The target was a thermonuclease family protein from Metamycoplasmataceae, possibly a single domain of it, with the sequence: MSFSFFSISFTNSCNLVSHYSSEIFIENVIDGDTFLSNDSKYRILGIDTPETYDSSSNFKPTSGPQYFYGTLAKEKARELLGQTKVDIEALKKDKYDRWISKVTMKNGLDFSSYMIKNGYAIVRYISPIKSSYFYYYDSDYIDHLYDLQNYAKINKMGFWSESNAVLKKIYPK

The starting design was a 75-residue minibinder: MDAFLDAFNDVIKNAKSKDEIYSEMAAFVEEYGEDEFADYADQYLDDLEYAEEERAMELLKGYKSLIKKILERNQ

Predicted structure:
């Protein structure tokens, strides 16, 4: 009487309220927007770093400016997060079993904000639209990320120092 | 900028199904991939995979409003 139908009612678990964890040790940085902690995989909220592997070519390394900037983003993420303790707001799991997460670095700064402002990543996978799969409730935070991206573009930070032709190679889609 | 939004509006006006929206938006991103706003269209395409058929247009209009807000901020 106090079970079975409770498990059925958790079809809404995909919309799990975010949980906050402090002092989570970052064991391994996979790439500029993905890391491991305690056997869990985490995906950084609101950013997309250039790819270092091409899944469409049997996971061969990417090449040229895409690989260069993807490696720079990974190295920066390793410098900032690797073997440190961070605070994590985990929002939900994606289809790859990764926690979509907002990460506050040990120094108190937002990791996504740093990567965007310095031209290591673009704003992606975050939306103020309530019906969006990428919905994030804090629209002021989203606006802030876009403001930082504009700052990076104007000041030619990181990969924004490159021509539009090279930028298309970095993010070919 | 008005030309960019006009092309986006043409997808809103003419597409009649989720599959047509996807095809038209994907073609738009391919053609305008160097535009600074192509990434928002890509975010919509990512989102569309999860959207129910009857909500695809509402979601598209939401992304148009987001792009328009960003355009106004950059001016």
């Amino acid at each position: 009487m106090s079970f079975s139908f409770f498990s059925i009612s958790f079809t809404n678990s995909c919309n799990l309220v975010s949980h906050y964890s402090s002092e989570i040790f970052i064991e391994n940085v996979i790439d500029g927007d993905t890391f491991l902690s305690n056997d869990s995989k985490y995906r950084i909220l609101g950013i997309d770093t250039p790819e270092t592997y091409d899944s469409s070519s049997n996971f061969k390394p990417t090449s040229g400016p895409q690989y260069f900037y993807g490696t720079l983003a990974k190295e920066k993420a390793r410098e900032l997060l690797g073997q440190t303790k961070v605070d994590i707001e985990a929002l939900k799991k994606d289809k790859y079993d990764r926690w979509i997460s907002k990460v506050t670095m040990k120094n108190g700064l937002d990791f996504s904000s740093y990567m965007i402002k310095n031209g290591y990543a673009i704003v992606r996978y975050i939306s103020p639209i309530k019906s969006s799969y990428f919905y994030y409730y804090d629209s002021d935070y989203i606006d802030h990320l876009y403001d930082l991206q504009n700052y990076a573009k104007i000041n030619k930070m990181g990969f924004w120092s490159e021509s539009n032709a090279v930028l298309k190679k970095i993010y070919p889609k | 900028m008005d030309a960019f939004l006009d092309a986006f509006n043409d997808v809103i006006k003419n597409a009649k199904s989720k599959d047509e929206i996807y095809s038209e938006m994907a073609a738009f991103v391919e053609e305008y991939g160097e535009d600074e706003f192509a990434d928002y269209a890509d975010q919509y395409l990512d989102d569309l995979e999860y959207a129910e058929e009857e909500r695809a247009m509402e979601l598209l209009k939401g992304y148009k409003s987001l792009i328009k807000k960003i355009l106004e901020r950059n001016q």

The site comprised a target loop, Arg124 to Phe134, and a nearby helical surface bearing Asp143 and Tyr146. The binder met both mainly through helices 3 and 4. All structures and binding effects described here were computed, and none was measured. Each candidate was compared with the reference, the best design up to that point.

When introduced into the starting binder, Asp42Glu/Asp47Ser greatly impaired predicted binding. On binder helix 3, Asp42 had only grazed target Arg124 and Lys173, whereas Asp47 had lain against Ser132 and Phe134 and hydrogen-bonded to Ser132 and the Tyr133 backbone. The variant could not be placed reliably. A serine too short for those bonds was a plausible cause, but the mutations were not separated.

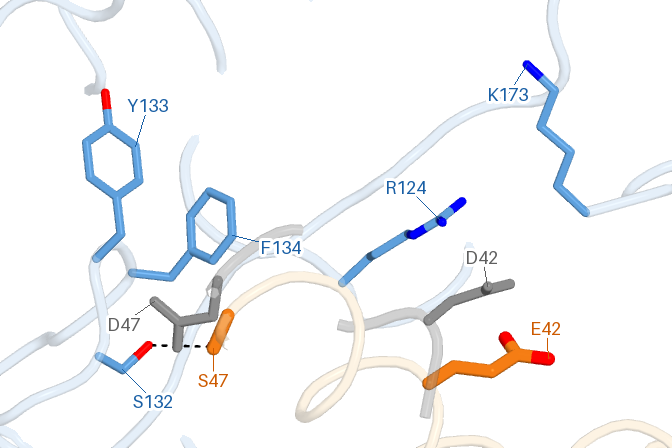
Asp42Glu/Asp47Ser near target Arg124, Ser132, Tyr133, Phe134 and Lys173, with old side chains gray, new ones orange and target residues blue. Here and below, any dashes link polar atoms that lie close in one sampled model; the text goes by what most predictions agree on, which may be fewer bonds.

Variant Tyr63Arg showed a large loss in predicted affinity. Tyr63, on binder helix 4, had rested against target Ile129, and without it the binding mode became uncertain. A flexible, charged side chain was probably a poor substitute for a ring against this hydrophobic residue.

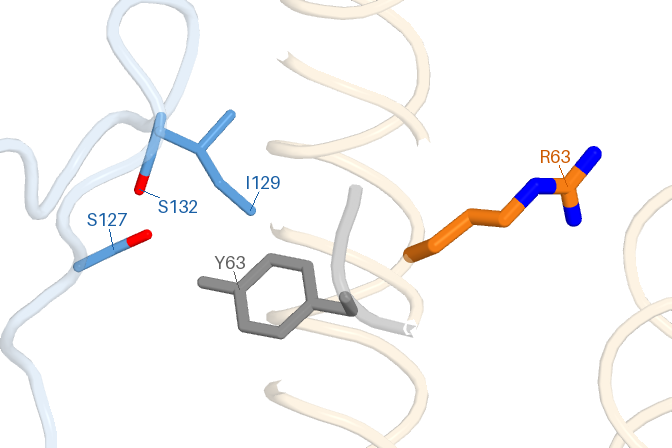
Tyr63Arg, overlaid on the earlier pose, with target Ser127, Ile129 and Ser132.

Gln43Lys amounted to a predicted setback. Gln43, on binder helix 3, had lightly contacted target Arg124, Tyr125, Ile126, Phe134 and Tyr146. No dependable complex emerged with lysine, perhaps because it brought positive charge near Arg124 and into largely nonpolar surroundings.

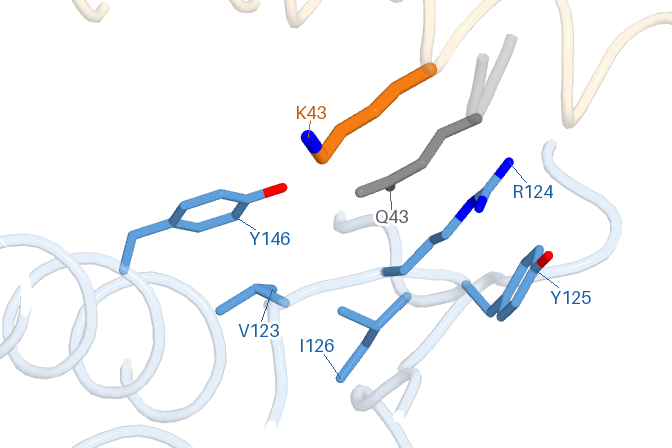
Gln43Lys beside target Val123 to Ile126 and Tyr146.

Given Gln43Ile, the binder was expected to bind about as well as before. Isoleucine kept only a faint contact with target Tyr146. Its tolerance suggested that lysine's charge, more than the loss of glutamine, had caused the preceding result.

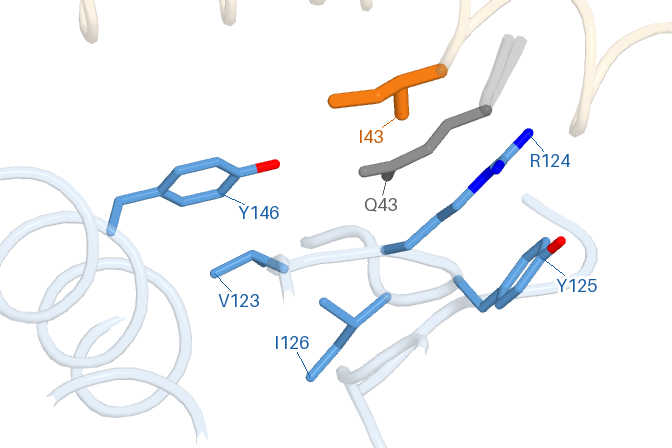
Gln43Ile beside target Val123 to Ile126 and Tyr146.

Tyr50Leu produced a severe predicted impairment. Tyr50, on binder helix 3, had packed against target Tyr133, and the leucine variant had no well-defined position on the target. Hydrophobicity alone apparently could not replace the broad aromatic face.

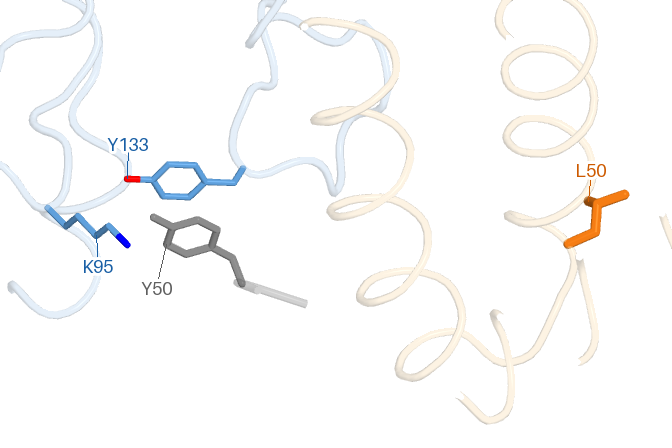
Tyr50Leu, overlaid on the earlier pose, with target Lys95 and Tyr133.

The modelled interaction with the Arg73Ala variant was essentially unaffected. Arg73, near the end of binder helix 4, had formed salt bridges with target Asp143 and Asp147, while alanine made no lasting contact. Exposed salt bridges often contribute little because water competes for both partners, which may have applied here.

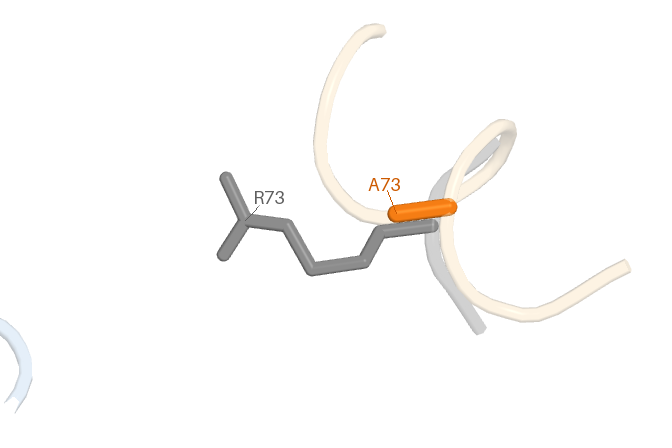
Arg73Ala, with the old binder overlaid on the new pose and no target residue close enough to draw.

Introducing Arg73Met likewise had no appreciable effect on predicted binding. Methionine gave up the same salt bridges and found no stable partner, so a longer neutral side chain appeared to offer nothing over alanine. The starting design remained the reference.

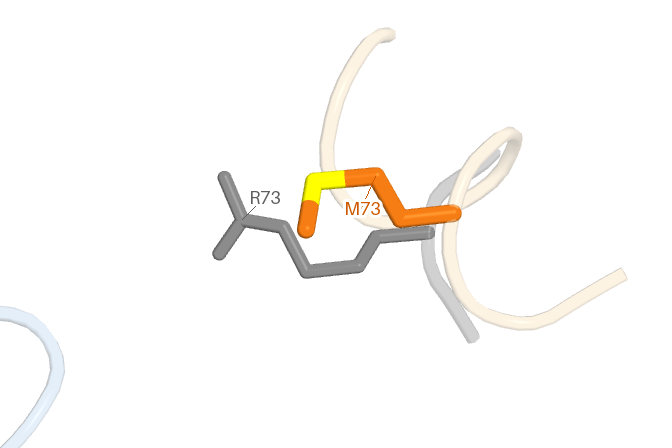
Arg73Met, with the old binder overlaid on the new pose and no target residue within drawing range.

Variant Leu66Tyr showed a large gain in computed affinity. Leu66, on binder helix 4, had touched target Pro128. Tyrosine retained that contact and added a hydrogen bond to Asp143, although binder Asp46 lost contact with Phe134. Aromatic rings pack well against proline, and this, together with the hydroxyl's reach, may have explained the gain. This candidate became the reference.

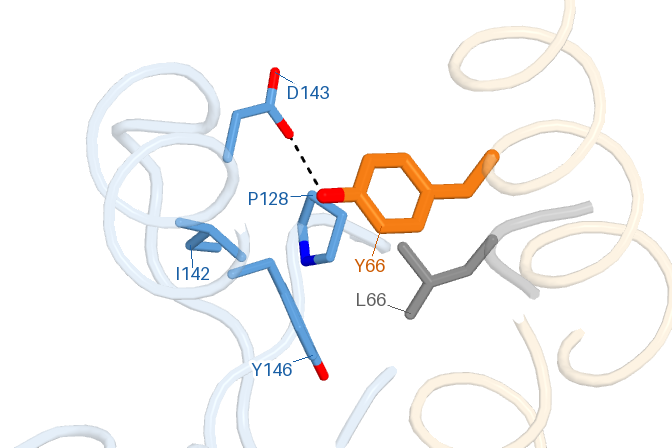
Leu66Tyr among target Pro128, Ile142, Asp143 and Tyr146.

On the new reference, Tyr63Arg was a major predicted setback. Binder Tyr63 now hydrogen-bonded to target Ser127 as well as contacting Ile129, and arginine again left the complex poorly defined. The added tyrosine at position 66 evidently could not compensate.

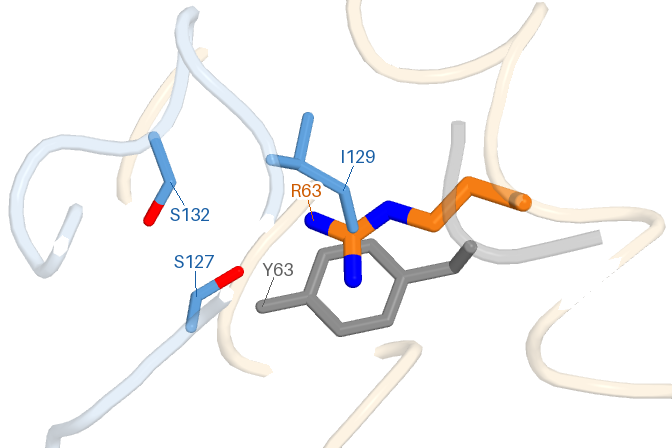
Tyr63Arg, superimposed on the preceding pose, near target Ser127, Ile129 and Ser132.

With Gly62Gln, the binder was predicted to bind better. Gly62, on helix 4, had scarcely reached target Ile129. Glutamine lay against it and hydrogen-bonded to Ser131, presumably filling vacant space beside the loop. Binder Gln43 also gained a hydrogen bond to the Ile126 backbone, and Tyr66 gained contact with Ile129. Binder Leu59 lost contact with Ser132, and Tyr66 lost its bond to Asp143, suggesting that this bond was dispensable. The mutation was carried forward.

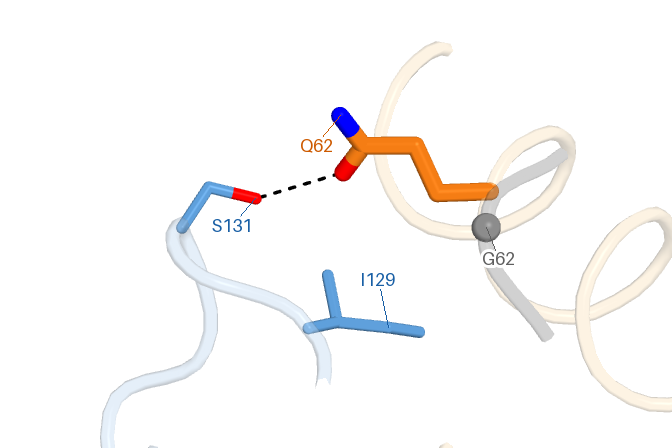
Gly62Gln next to target Ile129 and Ser131.

Tyr50Gln caused a large predicted impairment. In this reference, binder Tyr50 contacted target Lys95, Tyr133 and Phe134. Glutamine kept the aromatic neighbours but lost Lys95. Binder Tyr66 also lost contact with Ile129, while Arg55 gained a hydrogen bond to the Ser131 backbone. Taken with the leucine result, this pointed to a need for a large ring at position 50.

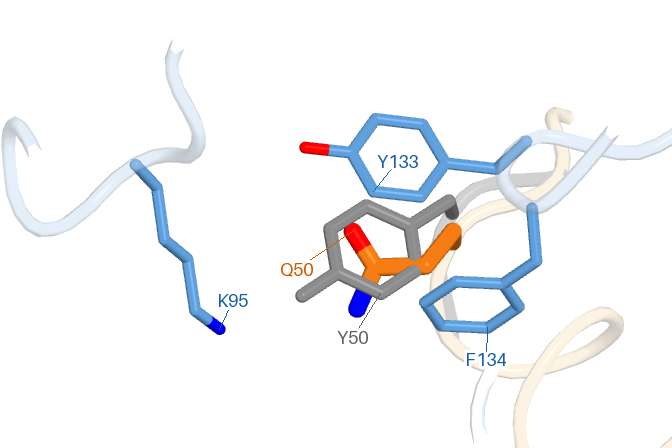
Tyr50Gln with target Lys95, Tyr133 and Phe134.

The predicted interaction suffered in the Arg73Glu variant. The salt bridge to target Asp143 disappeared, and glutamate made no persistent contact. Binder Asp47 lost contact with Phe134, although Asp39 reached Tyr146 and Tyr66 regained its bond to Asp143. Since neutral replacements had been tolerated in the starting design, repulsion from this acidic patch was the likelier cause.

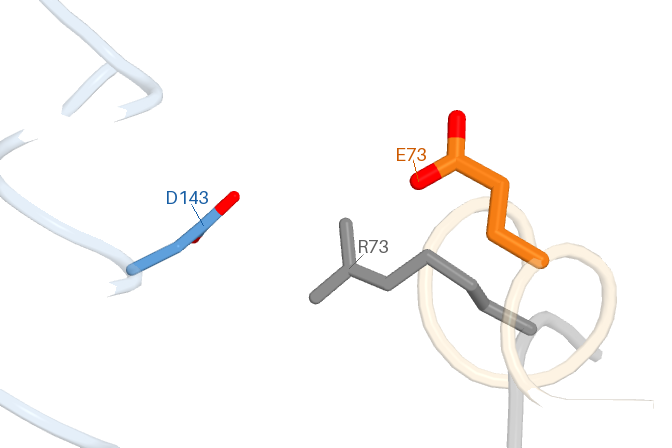
Arg73Glu and target Asp143.

When introduced into this reference, Gln43Lys sharply impaired predicted binding. Binder Gln43 now nestled against target Tyr125 and Ile126 and hydrogen-bonded to the backbone of both. With lysine, no credible arrangement was found. Losing these bonds may have added to the charge penalty inferred earlier.

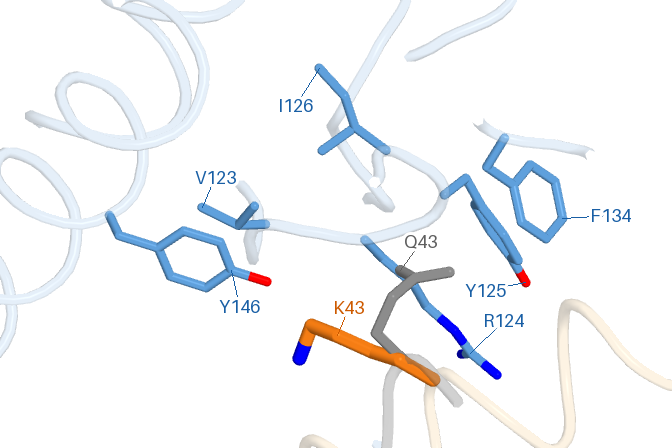
Gln43Lys among target Val123 to Ile126, Phe134 and Tyr146.

Variant Tyr44Phe/Asp46Ala showed a gain in predicted affinity. Both positions lay on binder helix 3, and position 44 had no consistent target contact before or after. Asp46 had formed a salt bridge with target Arg124 and touched Tyr125 and Phe134, whereas alanine kept only Tyr125. Binder Asp42 took over the salt bridge, Glu34 met Asn164 and Asp39 met Tyr146, while Gln43 lost its bond to Ile126. Removing a charge beside aromatic residues may have helped, but neither mutation was tested alone. Both entered the reference.

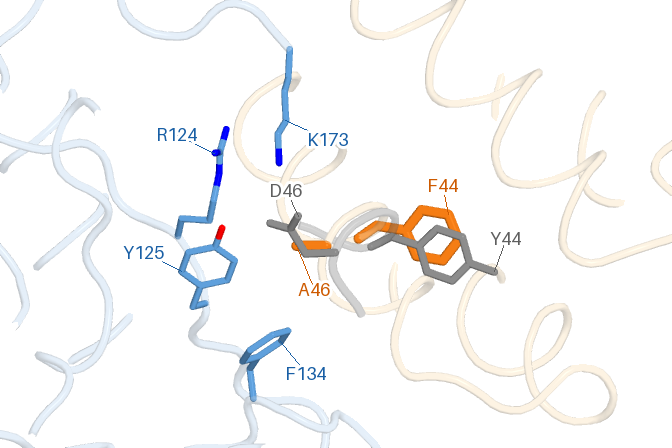
Tyr44Phe/Asp46Ala, with target Arg124, Tyr125, Phe134 and Lys173.

Glu36Asp was a neutral change in the predictions. Glu36, early in binder helix 3, had brushed target Asn150, and aspartate brushed Asn150 and Lys153. Shortening a marginal side chain while keeping its charge seemed to matter little.

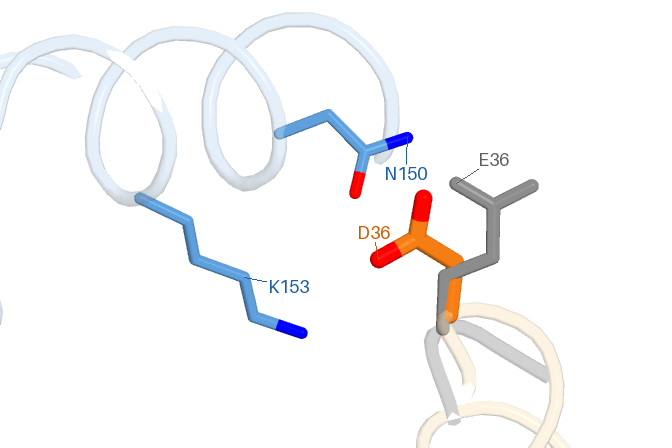
Glu36Asp near target Asn150 and Lys153.

Given Glu24Met/Glu36Asp, the binder was expected to bind much as the reference did. Position 24, on binder helix 2, did not engage the target with either residue, and position 36 lost its slight contact with target Asn150. Both appeared peripheral to binding.

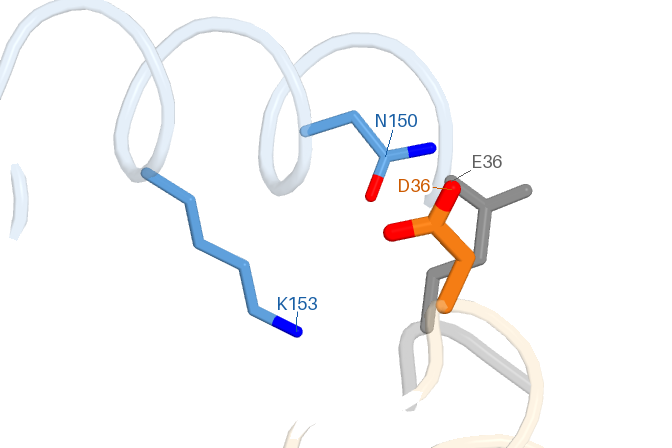
Glu36Asp in the Glu24Met/Glu36Asp candidate, with target Asn150 and Lys153.

Glu34Lys/Arg55Glu was a probable wash in predicted binding. Glu34, in a binder loop, had touched and hydrogen-bonded to target Asn164. Lysine kept the contact but lost that bond, and hydrogen-bonded through its backbone to Lys153. On binder helix 4, position 55 lost a faint contact with Ser131, while elsewhere Glu36 settled against Asn150. The paired charge reversals were either individually minor or offset each other, and were not retained.

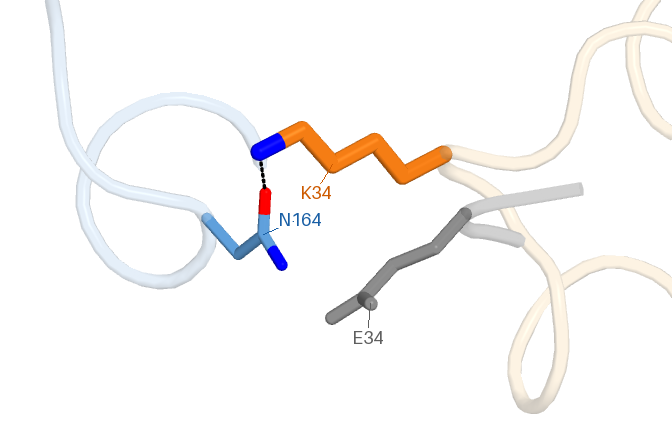
Glu34Lys in the Glu34Lys/Arg55Glu candidate, beside target Asn164.

The best design overall was Tyr44Phe/Asp46Ala/Gly62Gln/Leu66Tyr. It was predicted to bind far better than the starting design, with a confidently modelled interface, and had the sequence: MDAFLDAFNDVIKNAKSKDEIYSEMAAFVEEYGEDEFADYADQFLADLEYAEEERAMELLKQYKSYIKKILERNQ

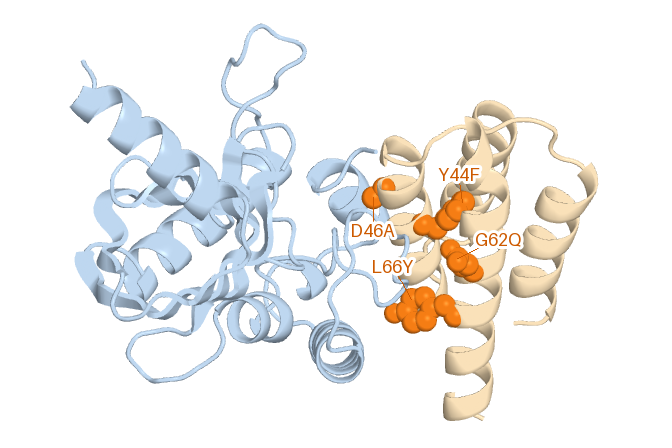
The final complex, with the target pale blue, the binder pale orange and side chains that differ from the start as orange spheres.

Overall, the predictions favored a binder that covered the target's Arg124 to Phe134 loop with aromatic rings and well-placed polar groups. They favored tyrosine at binder position 50 against Lys95, Tyr133 and Phe134, at 63 against Ser127 and Ile129, and at 66 against Pro128 and Ile129. Glutamine suited position 62, beside Ile129 and Ser131. Position 43 suited an uncharged residue, with glutamine able to bond to the loop backbone. Binder Asp47 appeared worth keeping for its bonds to Ser132 and Tyr133, while Phe44 and Ala46 were supported only as a pair.

Around this core, binder Asp42, Asp39 and Glu30 paired with target Arg124, Lys153 and Lys168, respectively, and binder Tyr40 lay against Tyr146, though their individual contributions were not established. The changes tried at binder positions 24, 34, 36 and 55 made little predicted difference, as did neutral residues at 73. The predictions argued against lysine at 43, arginine at 63, leucine or glutamine at 50, the Asp42Glu/Asp47Ser pair, and a negative charge at 73 facing target Asp143.